# Mutations in an antibody Fv against a MerR-type helix-turn-helix domain

The surface covered by the antibody combined a basic stretch of strands and a connecting loop with neighboring helices that presented lysine, tyrosine, aspartate and alanine side chains. It belonged to an HTH merR-type domain-containing protein from unclassified Candidatus Omnitrophota.

Target sequence: MVNKKLISAKAIAAQAHVSYAAINHYTDMGLLDVVARQNRVRMYDSEVVLERLMLVSKLINEGYTLRVIVKILKEKGQETA

Starting Fv: VH: EVQLVESGGGLVKPGGSLKLSCTASGFTFSSYDMSWVRQTPEKRLEWVAFIDPDGSYKYYPDTVKGRFTISRDNAENTLYLQMSSLKSEDTAIYYCAREYYDDIAYWGLGTTLTVSS VL: DIQMTQSPSSLSASLGGRVTITCKASQDINLVLAWYQHKPGKGPRLLIHYASNLQPGIPSRFSGSGSGRDYSFSISNLEPEDVATYYCLQESPNLSFGAGTKLELK

Predicted complex (target, then binder):
């Protein structure tokens, strides 16, 4: 039925040691995608979100702003189509 | 400041219908998930409906599914709850609530529905 | 569905004192629990989410703790504005509220 592991924003914050505020901000900017709802609760693809957080952290450490990171990631996603 | 003002409550006989309204101001209404939550006479709080920003996703608990319909008019900054086939168990204060991400953080003042013969 | 048993139903305490309210879940809820303050004539106010995380702007004299099925909420250095009814809420996967605790000052 479901073939991917779902995780909530609060669980991501606890598991990845990222603030809940950052998870919400990243979602607002399009860096993280909500893939389902469990009743009213936003659910993310666990594997995808953890990989995305690692990549975002790497790019921040390289000196990019979040707005630039959003553009970079949108361009990479479009290249594989 | 966020303001949520409910209206439309009243006295209804069992089997009747009623539509609640909630007018929102102080924020961009069309960007937020919204809910209805009720407080029973026993002072218990129960969630009763959820709607996403564009109205494409709605969710209800089994206790009201098929009888209640949540809707929104983003041009008028108004949330609605259409209730039908009302039962005495539906007697409650109904609160309009704005979600703050996954938390029910901002609540209105409430409007009272009484279902009595 | 998950049932939340909140106790006590009411309590009375002195200014500057400390009170503790508890909620017990019918099954493990893995820290997915919030605490609300409800004053007459106003809607509920979110104080704590994920068992122990204070909302921005909430004084640190409010605290929450717990794990598994057993959760506690405390107010230290009680002030007059703390007079309210307090509720716990289990937030995921469904919503289940505690019955509430009415706090009064002596």
């Amino acid at each position: 039925m479901v073939n991917k592991k779902l995780i909530s924003a609060k669980a991501i914050a606890a598991q990845a040691h990222v603030s809940y505020a950052a998870i919400n901000h990243y979602t607002d900017m399009g860096l993280l995608d909500v893939v389902a709802r469990q009743n009213r609760v936003r659910m993310y693809d666990s594997e995808v979100v953890l990989e995305r957080l690692m990549l975002v952290s790497k790019l921040i450490n390289e000196g990019y702003t979040l707005r630039v990171i959003v553009k970079i990631l949108k361009e990479k996603g479009q290249e594989t189509a | 400041e966020v303001q949520l003002v409910e209206s439309g409550g009243g006295l209804v006989k069992p089997g009747g219908s009623l539509k609640l309204s909630c007018t929102a101001s102080g924020f961009t209404f069309s960007s937020y998930d919204m809910s209805w939550v009720r407080q029973t006479p026993e002072k218990r709080l129960e969630w009763v409906a959820f709607i996403d920003p564009d109205g494409s996703y709605k969710y209800y608990p089994d206790t009201v599914k098929g009888r209640f319909t949540i809707s929104r008019d983003n041009a008028e900054n108004t949330l609605y709850l259409q209730m039908s086939s009302l039962k005495s168990e539906d007697t409650a204060i109904y609160y309009c609530a704005r979600e703050y991400y996954d938390d029910i953080a901002y609540w209105g003042l409430g409007t009272t529905l009484t279902v009595s013969s | 569905d998950i049932q939340m048993t909140q106790s006590p139903s009411s309590l009375s305490a002195s200014l500057g004192g400390r009170v503790t309210i508890t909620c017990k879940a019918s099954q493990d809820i893995n820290l997915v629990l919030a605490w609300y303050q409800h004053k007459p004539g106003k809607g509920p106010r979110l104080l704590i989410h994920y068992a122990s995380n204070l909302q921005p702007g909430i004084p640190s004299r409010f605290s929450g703790s717990g794990s598994g099925r057993d959760y506690s909420f405390s107010i230290s250095n009680l002030e007059p504005e703390d007079v309210a009814t307090y509720y716990c809420l289990q937030e995921s996967p469904n919503l289940s509220f505690g019955a509430g605790t009415k706090l009064e000052l002596k």

All structures and binding changes described here were computational predictions, not experimental observations. Numbering is sequential along each chain. Antibody residues are marked VH or VL, and unmarked residues belong to the target. Each mutant was built on the running best and compared with it.

## The rim and the CDR-H3 loop

The first mutant combined VH Asp52Gln and VL Asn30Glu, at positions with no stable target contact. Predicted binding rose, and both mutations were carried forward. VH Gln52 hydrogen-bonded to Arg37, perhaps thanks to its longer reach, while VL Glu30 found no steady partner. Their contributions were not separated.

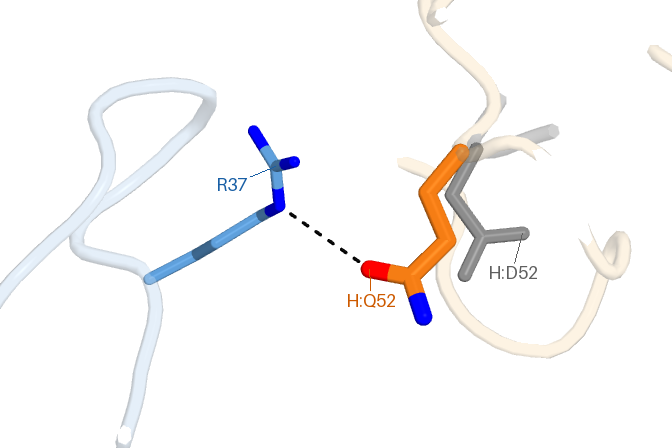
VH Asp52Gln beside Arg37, with the old side chain gray, the new one orange and target residues blue. These views use one predicted model apiece and draw its polar contacts as dashes; the text follows the consensus of the predictions, so the two can differ.

VH Gln52Trp replaced that hydrogen-bonding residue, and VH Tyr101His replaced a ring that lay against Asn24, Asp28 and Arg42 and hydrogen-bonded to Asp28. Together they hurt predicted binding badly. No reliable pose emerged, leaving the cause unresolved.

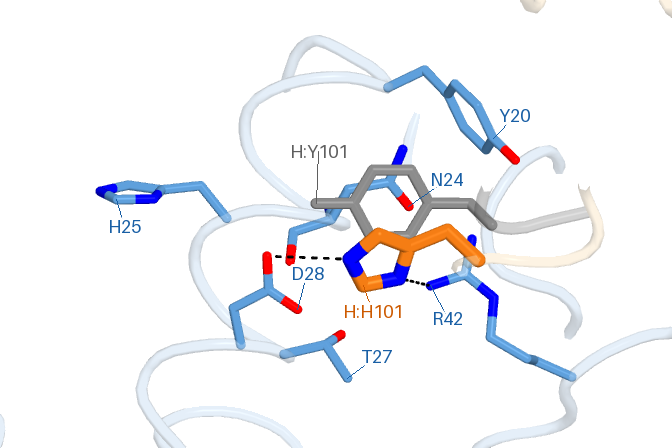
VH Tyr101His near Asn24, Asp28 and Arg42.

VH Asp102Ile was paired with VL Tyr50Val. The aspartate had touched Val41, formed a salt bridge with Arg42 and made hydrogen bonds involving the backbone with Arg40 and Arg42; the tyrosine had rested on Lys10. Predicted recognition was far poorer, and the complex could not be modelled with confidence. Losing an acid among arginines was a plausible cause.

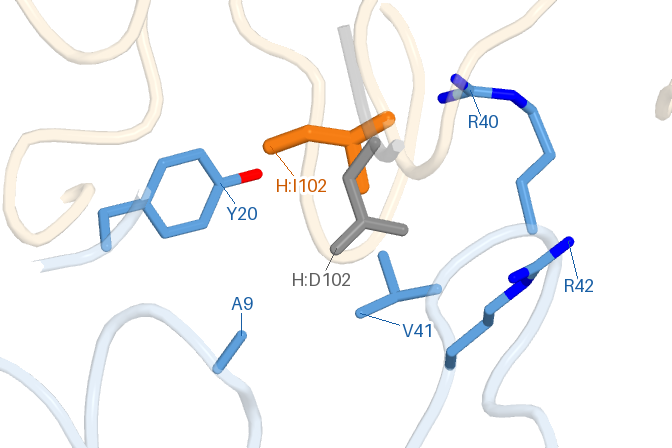
VH Asp102Ile near Arg40, Val41 and Arg42.

VL Tyr50Asn changed the same Lys10 neighbor, alongside VL Glu91Asp, where glutamate had paired with Lys10 and made a backbone hydrogen bond to Arg40. The predicted result against the running best was a tie, and neither was kept. VL Asn50 still touched Lys10, and VL Asp91 formed its salt bridge with Arg40 instead, suggesting that one charge pair could replace another.

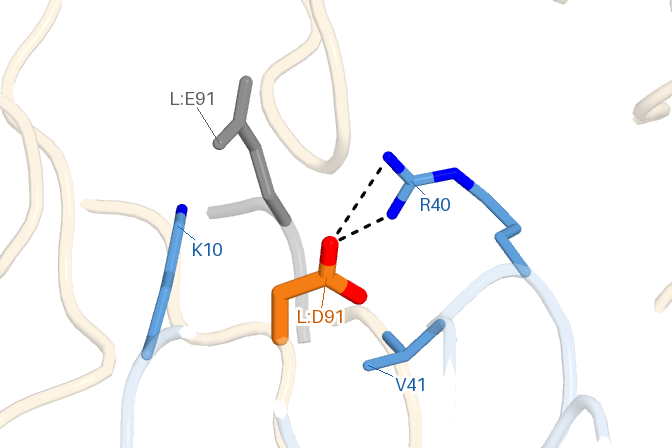
VL Glu91Asp near Lys10, Arg40 and Val41.

## Around Arg37 and Arg40

VH Phe50Val removed a ring lying against Arg37 and Arg40, while VH Asp102Glu lengthened the partner of Arg42. Predicted binding dropped steeply, with no dependable pose. Preserving the negative charge was not enough in this combination.

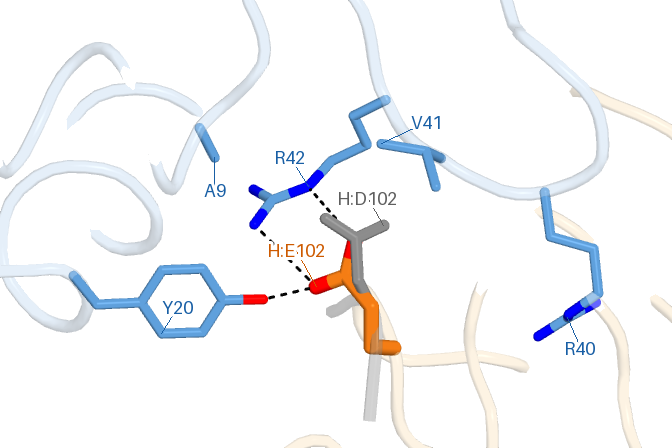
VH Asp102Glu near Arg40, Val41 and Arg42.

VH Phe50Trp, made alone, enlarged the ring contacting those arginines. It hurt predicted binding. The pose was uncertain, so a poorer fit of the indole could only be inferred.

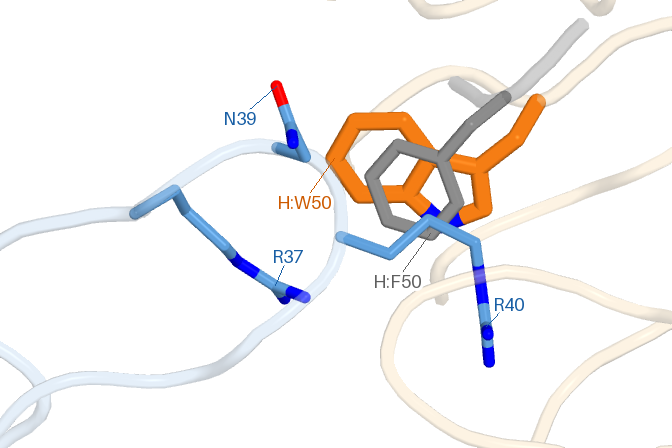
VH Phe50Trp near Arg37, Asn39 and Arg40.

VH Phe50Glu and VH Asp102Phe swapped the chemistries of the ring beside Arg37 and Arg40 and the acid beside Arg42. Predicted recognition was much poorer, and no convincing complex formed. Rings and carboxylates both suit arginine, but apparently were not interchangeable here.

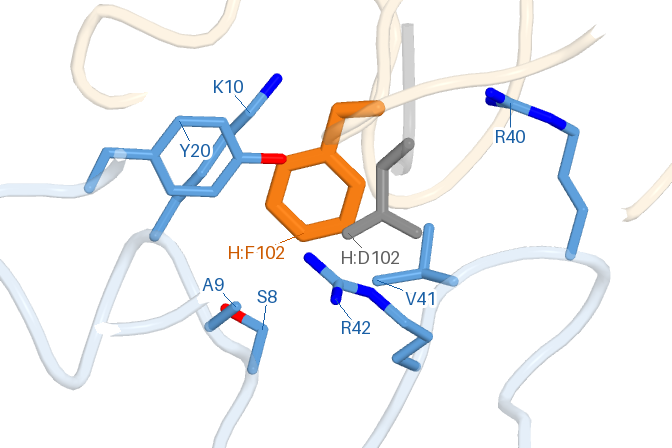
VH Asp102Phe, laid onto the earlier design's pose, near Arg40, Val41 and Arg42.

VH Asp33Trp replaced a salt-bridge partner of Arg37, and VH Tyr101Gln replaced the ring at Asn24, Asp28 and Arg42. The predicted advantage went heavily to the running best. The mutant lacked a trustworthy pose, and either the lost charge or the lost ring could have been responsible.

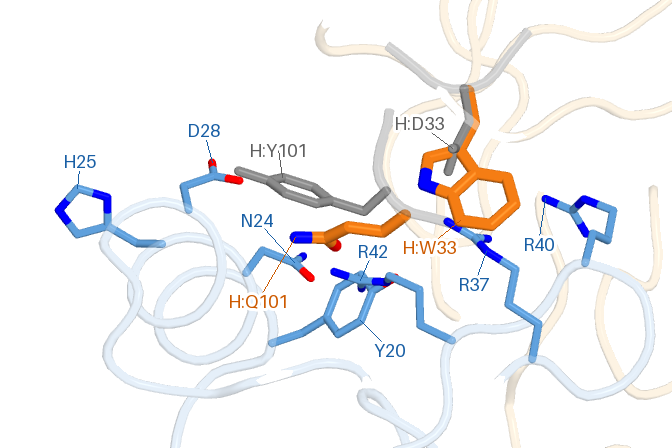
VH Tyr101Gln and VH Asp33Trp, laid onto the earlier design's pose, near Asn24, Asp28, Arg37 and Arg42.

## Lys10 and the adjoining arginine contacts

VL Tyr50Phe removed the hydroxyl from the ring resting on Lys10. Predicted binding stayed about level, and the mutation was not retained. The phenylalanine touched Lys10, Ala13 and Ala14, while VL Glu91 lost its backbone hydrogen bond to Arg40. The hydroxyl seemed dispensable.

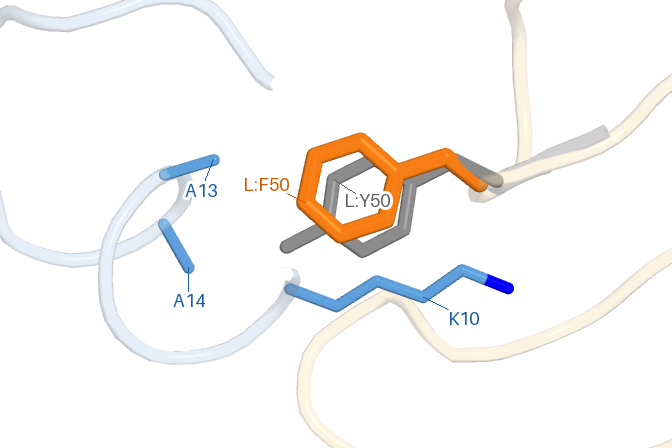
VL Tyr50Phe near Lys10, Ala13 and Ala14.

VH Tyr101Asp altered the hydrogen-bond partner of Asp28, and VL Glu91Leu altered the salt-bridge partner of Lys10. The pair hurt predicted binding and left the pose in doubt. Repulsion from Asp28 and loss of the Lys10 charge pair were both possible reasons.

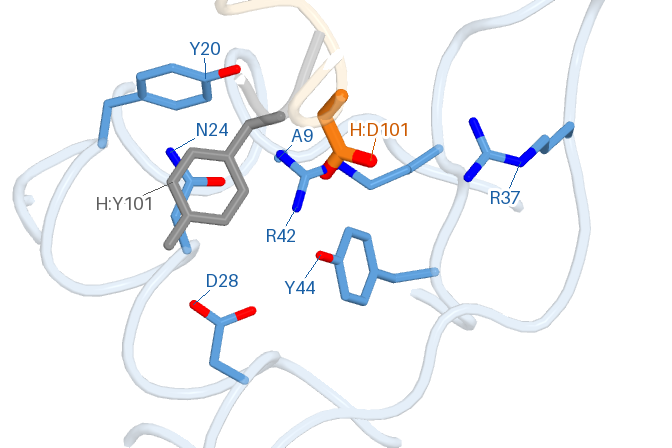
VH Tyr101Asp, laid onto the earlier design's pose, near Asn24, Asp28 and Arg42.

VH Phe50Leu, at the ring against Arg37 and Arg40, came with VH Ile104Leu, at a residue that only grazed Arg40. Predicted recognition was far poorer, without a credible pose. Leucine may have been a poor substitute for a flat ring, although neither mutation was isolated.

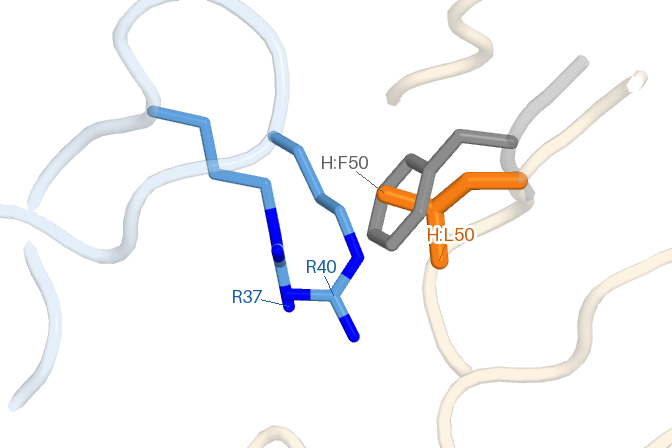
VH Phe50Leu near Arg37 and Arg40.

VL Tyr50Leu and VL Leu95Val shrank side chains touching Lys10 and Arg40, respectively. The predicted advantage went strongly to the mutant, which became the running best. VL Leu50 contacted Lys10 and Tyr20, VL Val95 stayed on Arg40, VH Ile104 settled against Arg40, and VL Leu31 reached Ala14. VH Gln52 traded its Arg37 hydrogen bond for packing, and VL Glu91 lost its backbone hydrogen bond to Arg40. The smaller pair may have let the surfaces fit more closely.

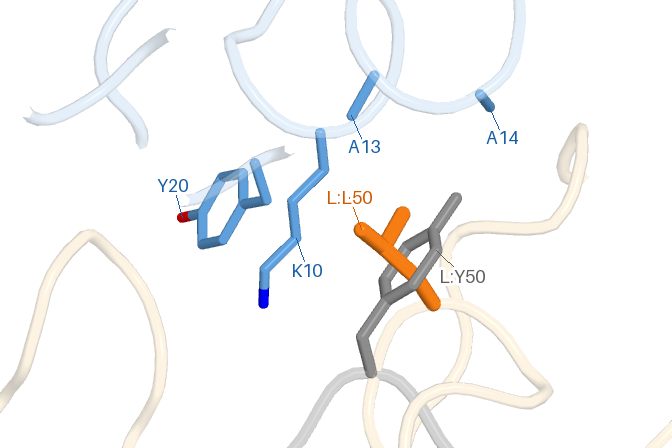
VL Tyr50Leu near Lys10, Ala13, Ala14 and Tyr20.

## The Asn39 loop and its surroundings

VH Phe50Ile, at the Arg37 and Arg40 contact, accompanied VH Asp102Glu, at the Arg42 salt bridge. Predicted binding fell sharply, and the antibody could not be placed reliably. As with VH Phe50Val, the lost ring and the longer acid could not be disentangled.

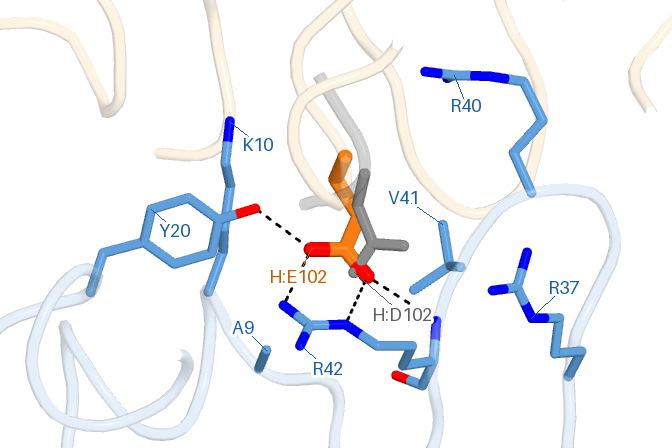
VH Asp102Glu near Arg37, Arg40 and Arg42.

VH Tyr59Gly deleted a side chain that lay against Asn39 and hydrogen-bonded to it. This helped predicted binding greatly and was carried forward. The glycine hardly touched Asn39, but framework residue VH Trp47 now did. VH Asp102 gained a salt bridge with Arg37 and a backbone hydrogen bond to Lys10, while VH Tyr101 lost contact with Arg42. Despite its own contacts, the bulky tyrosine had probably kept the loop from seating more deeply.

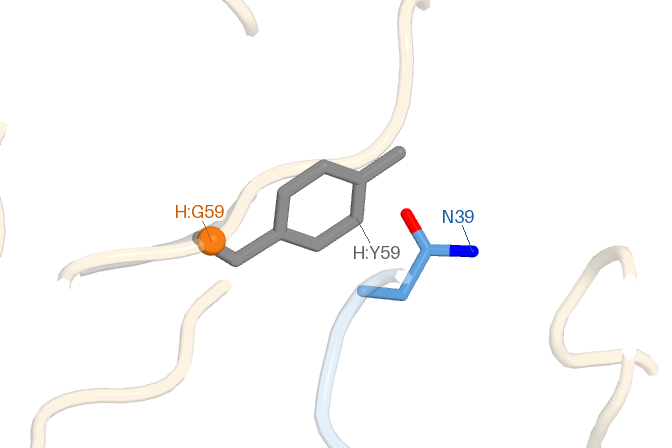
VH Tyr59Gly beside Asn39.

VH Asp102Ser replaced the acid now bridging Arg37 and Arg42, and VL Glu30Met replaced a residue that by then hydrogen-bonded to Gln15. Predicted recognition was much poorer, with no well-defined pose. The lost salt bridges were a likely cause, though the Gln15 bond may also have mattered.

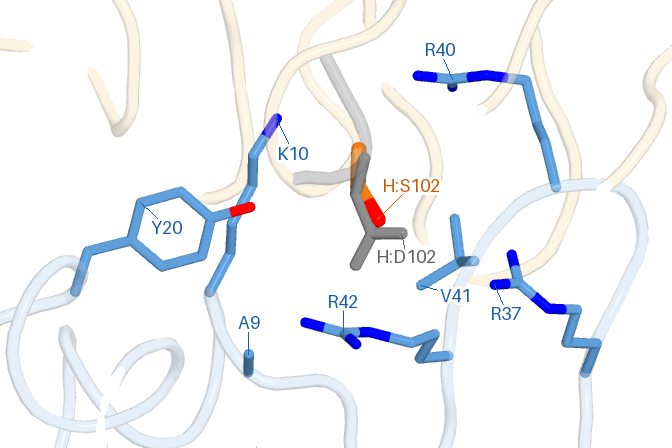
VH Asp102Ser near Lys10, Arg37, Arg40 and Arg42.

VH Phe50Trp, against Arg37 and Arg40, was combined with VH Tyr101Ala, where tyrosine touched Tyr20, Asn24 and Asp28. The predicted advantage lay with the running best. The tryptophan kept both arginine contacts and VH Glu99 gained packing against Arg40, but the alanine retained only its contacts with Tyr20. VH Tyr57 lost Asn39, and VH Gln52 lost its packing against Arg37. Both the shortened side chain and this loosening of CDR-H2 may have contributed.

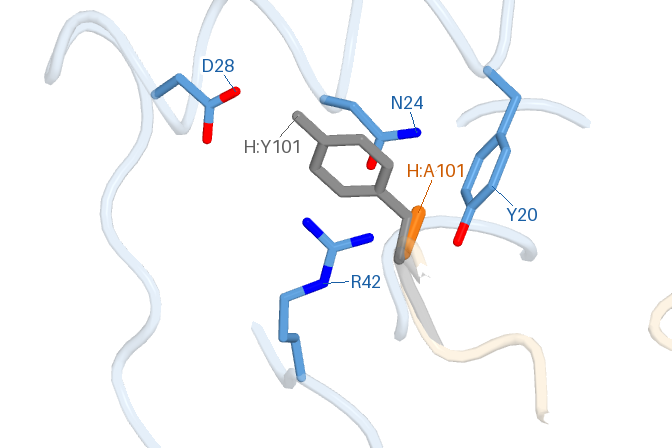
VH Tyr101Ala near Tyr20, Asn24, Asp28 and Arg42.

VH Asp102Gly, alone, removed the side chain that touched Val41 and paired with Arg37 and Arg42. Predicted binding dropped steeply. The backbone hydrogen bonds to Lys10 and Arg40 survived, but the other contacts of this position vanished. A restored VH Gln52 hydrogen bond to Arg37 and added VH Glu99 packing against Arg40 did not compensate. The aspartate side chain appeared to be an anchor, although glycine may also have loosened the loop.

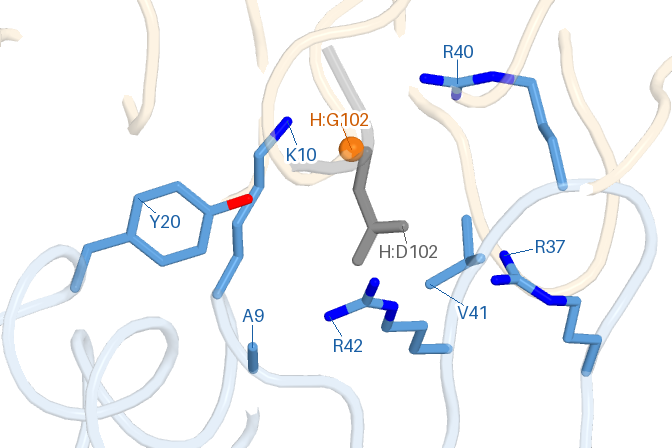
VH Asp102Gly near Lys10, Arg37, Arg40, Val41 and Arg42.

VL Glu91Arg reversed the charge of a residue that touched Val41 and formed salt bridges with Lys10 and Arg40. It severely hurt predicted binding and gave no reliable pose. Repulsion between positive charges was the likeliest explanation.

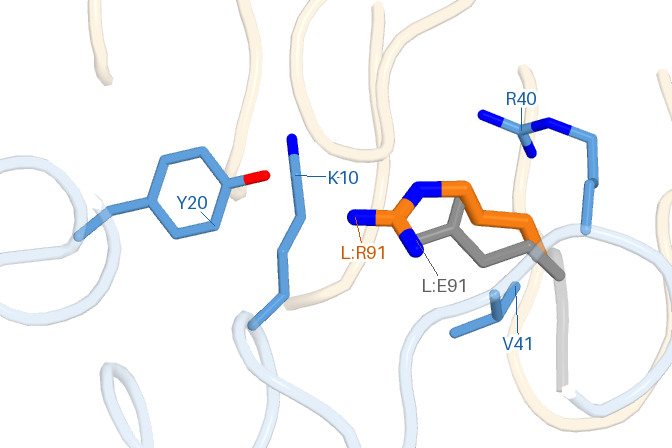
VL Glu91Arg near Lys10, Arg40 and Val41.

## What the predictions favored

The best design overall carried VH Asp52Gln, VH Tyr59Gly, VL Asn30Glu, VL Tyr50Leu and VL Leu95Val. Its interface was modelled with confidence, and its predicted binding was far better than that of the starting Fv.

Final Fv: VH: EVQLVESGGGLVKPGGSLKLSCTASGFTFSSYDMSWVRQTPEKRLEWVAFIQPDGSYKGYPDTVKGRFTISRDNAENTLYLQMSSLKSEDTAIYYCAREYYDDIAYWGLGTTLTVSS VL: DIQMTQSPSSLSASLGGRVTITCKASQDIELVLAWYQHKPGKGPRLLIHLASNLQPGIPSRFSGSGSGRDYSFSISNLEPEDVATYYCLQESPNVSFGAGTKLELK

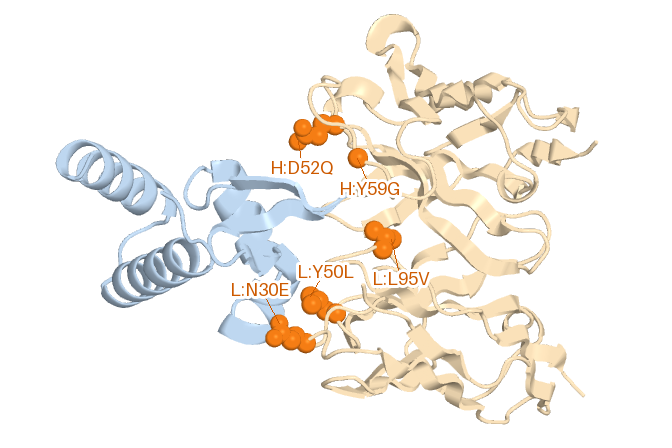
The final complex, with the target pale blue, the antibody pale orange and side chains that differ from the start as orange spheres.

The predictions favored acids facing the target's basic residues. VH Asp102, between Arg37 and Arg42, and VL Glu91, between Lys10 and Arg40, had the most direct support. VH Asp33, VH Glu99 and VH Asp103 paired with Arg37, Arg40 and Lys10, respectively, but were not tested individually.

Rings were favored at VH Phe50, against Arg37 and Arg40, and at VH Tyr101, against Tyr20, Asn24 and Asp28, although the latter was only mutated in pairs. Elsewhere the predictions preferred less bulk: glycine at VH position 59 beside Asn39, and leucine and valine together at VL positions 50 and 95. VH Gln52 and VL Glu30, also introduced together, met Arg37 and Gln15 at the rim.

The changes to avoid were removing the VH Asp102 side chain, placing a positive charge at VL position 91 and enlarging VH Phe50 to tryptophan. Every other mutant that replaced VH Asp102, VH Phe50 or VH Tyr101 was also predicted to bind less well.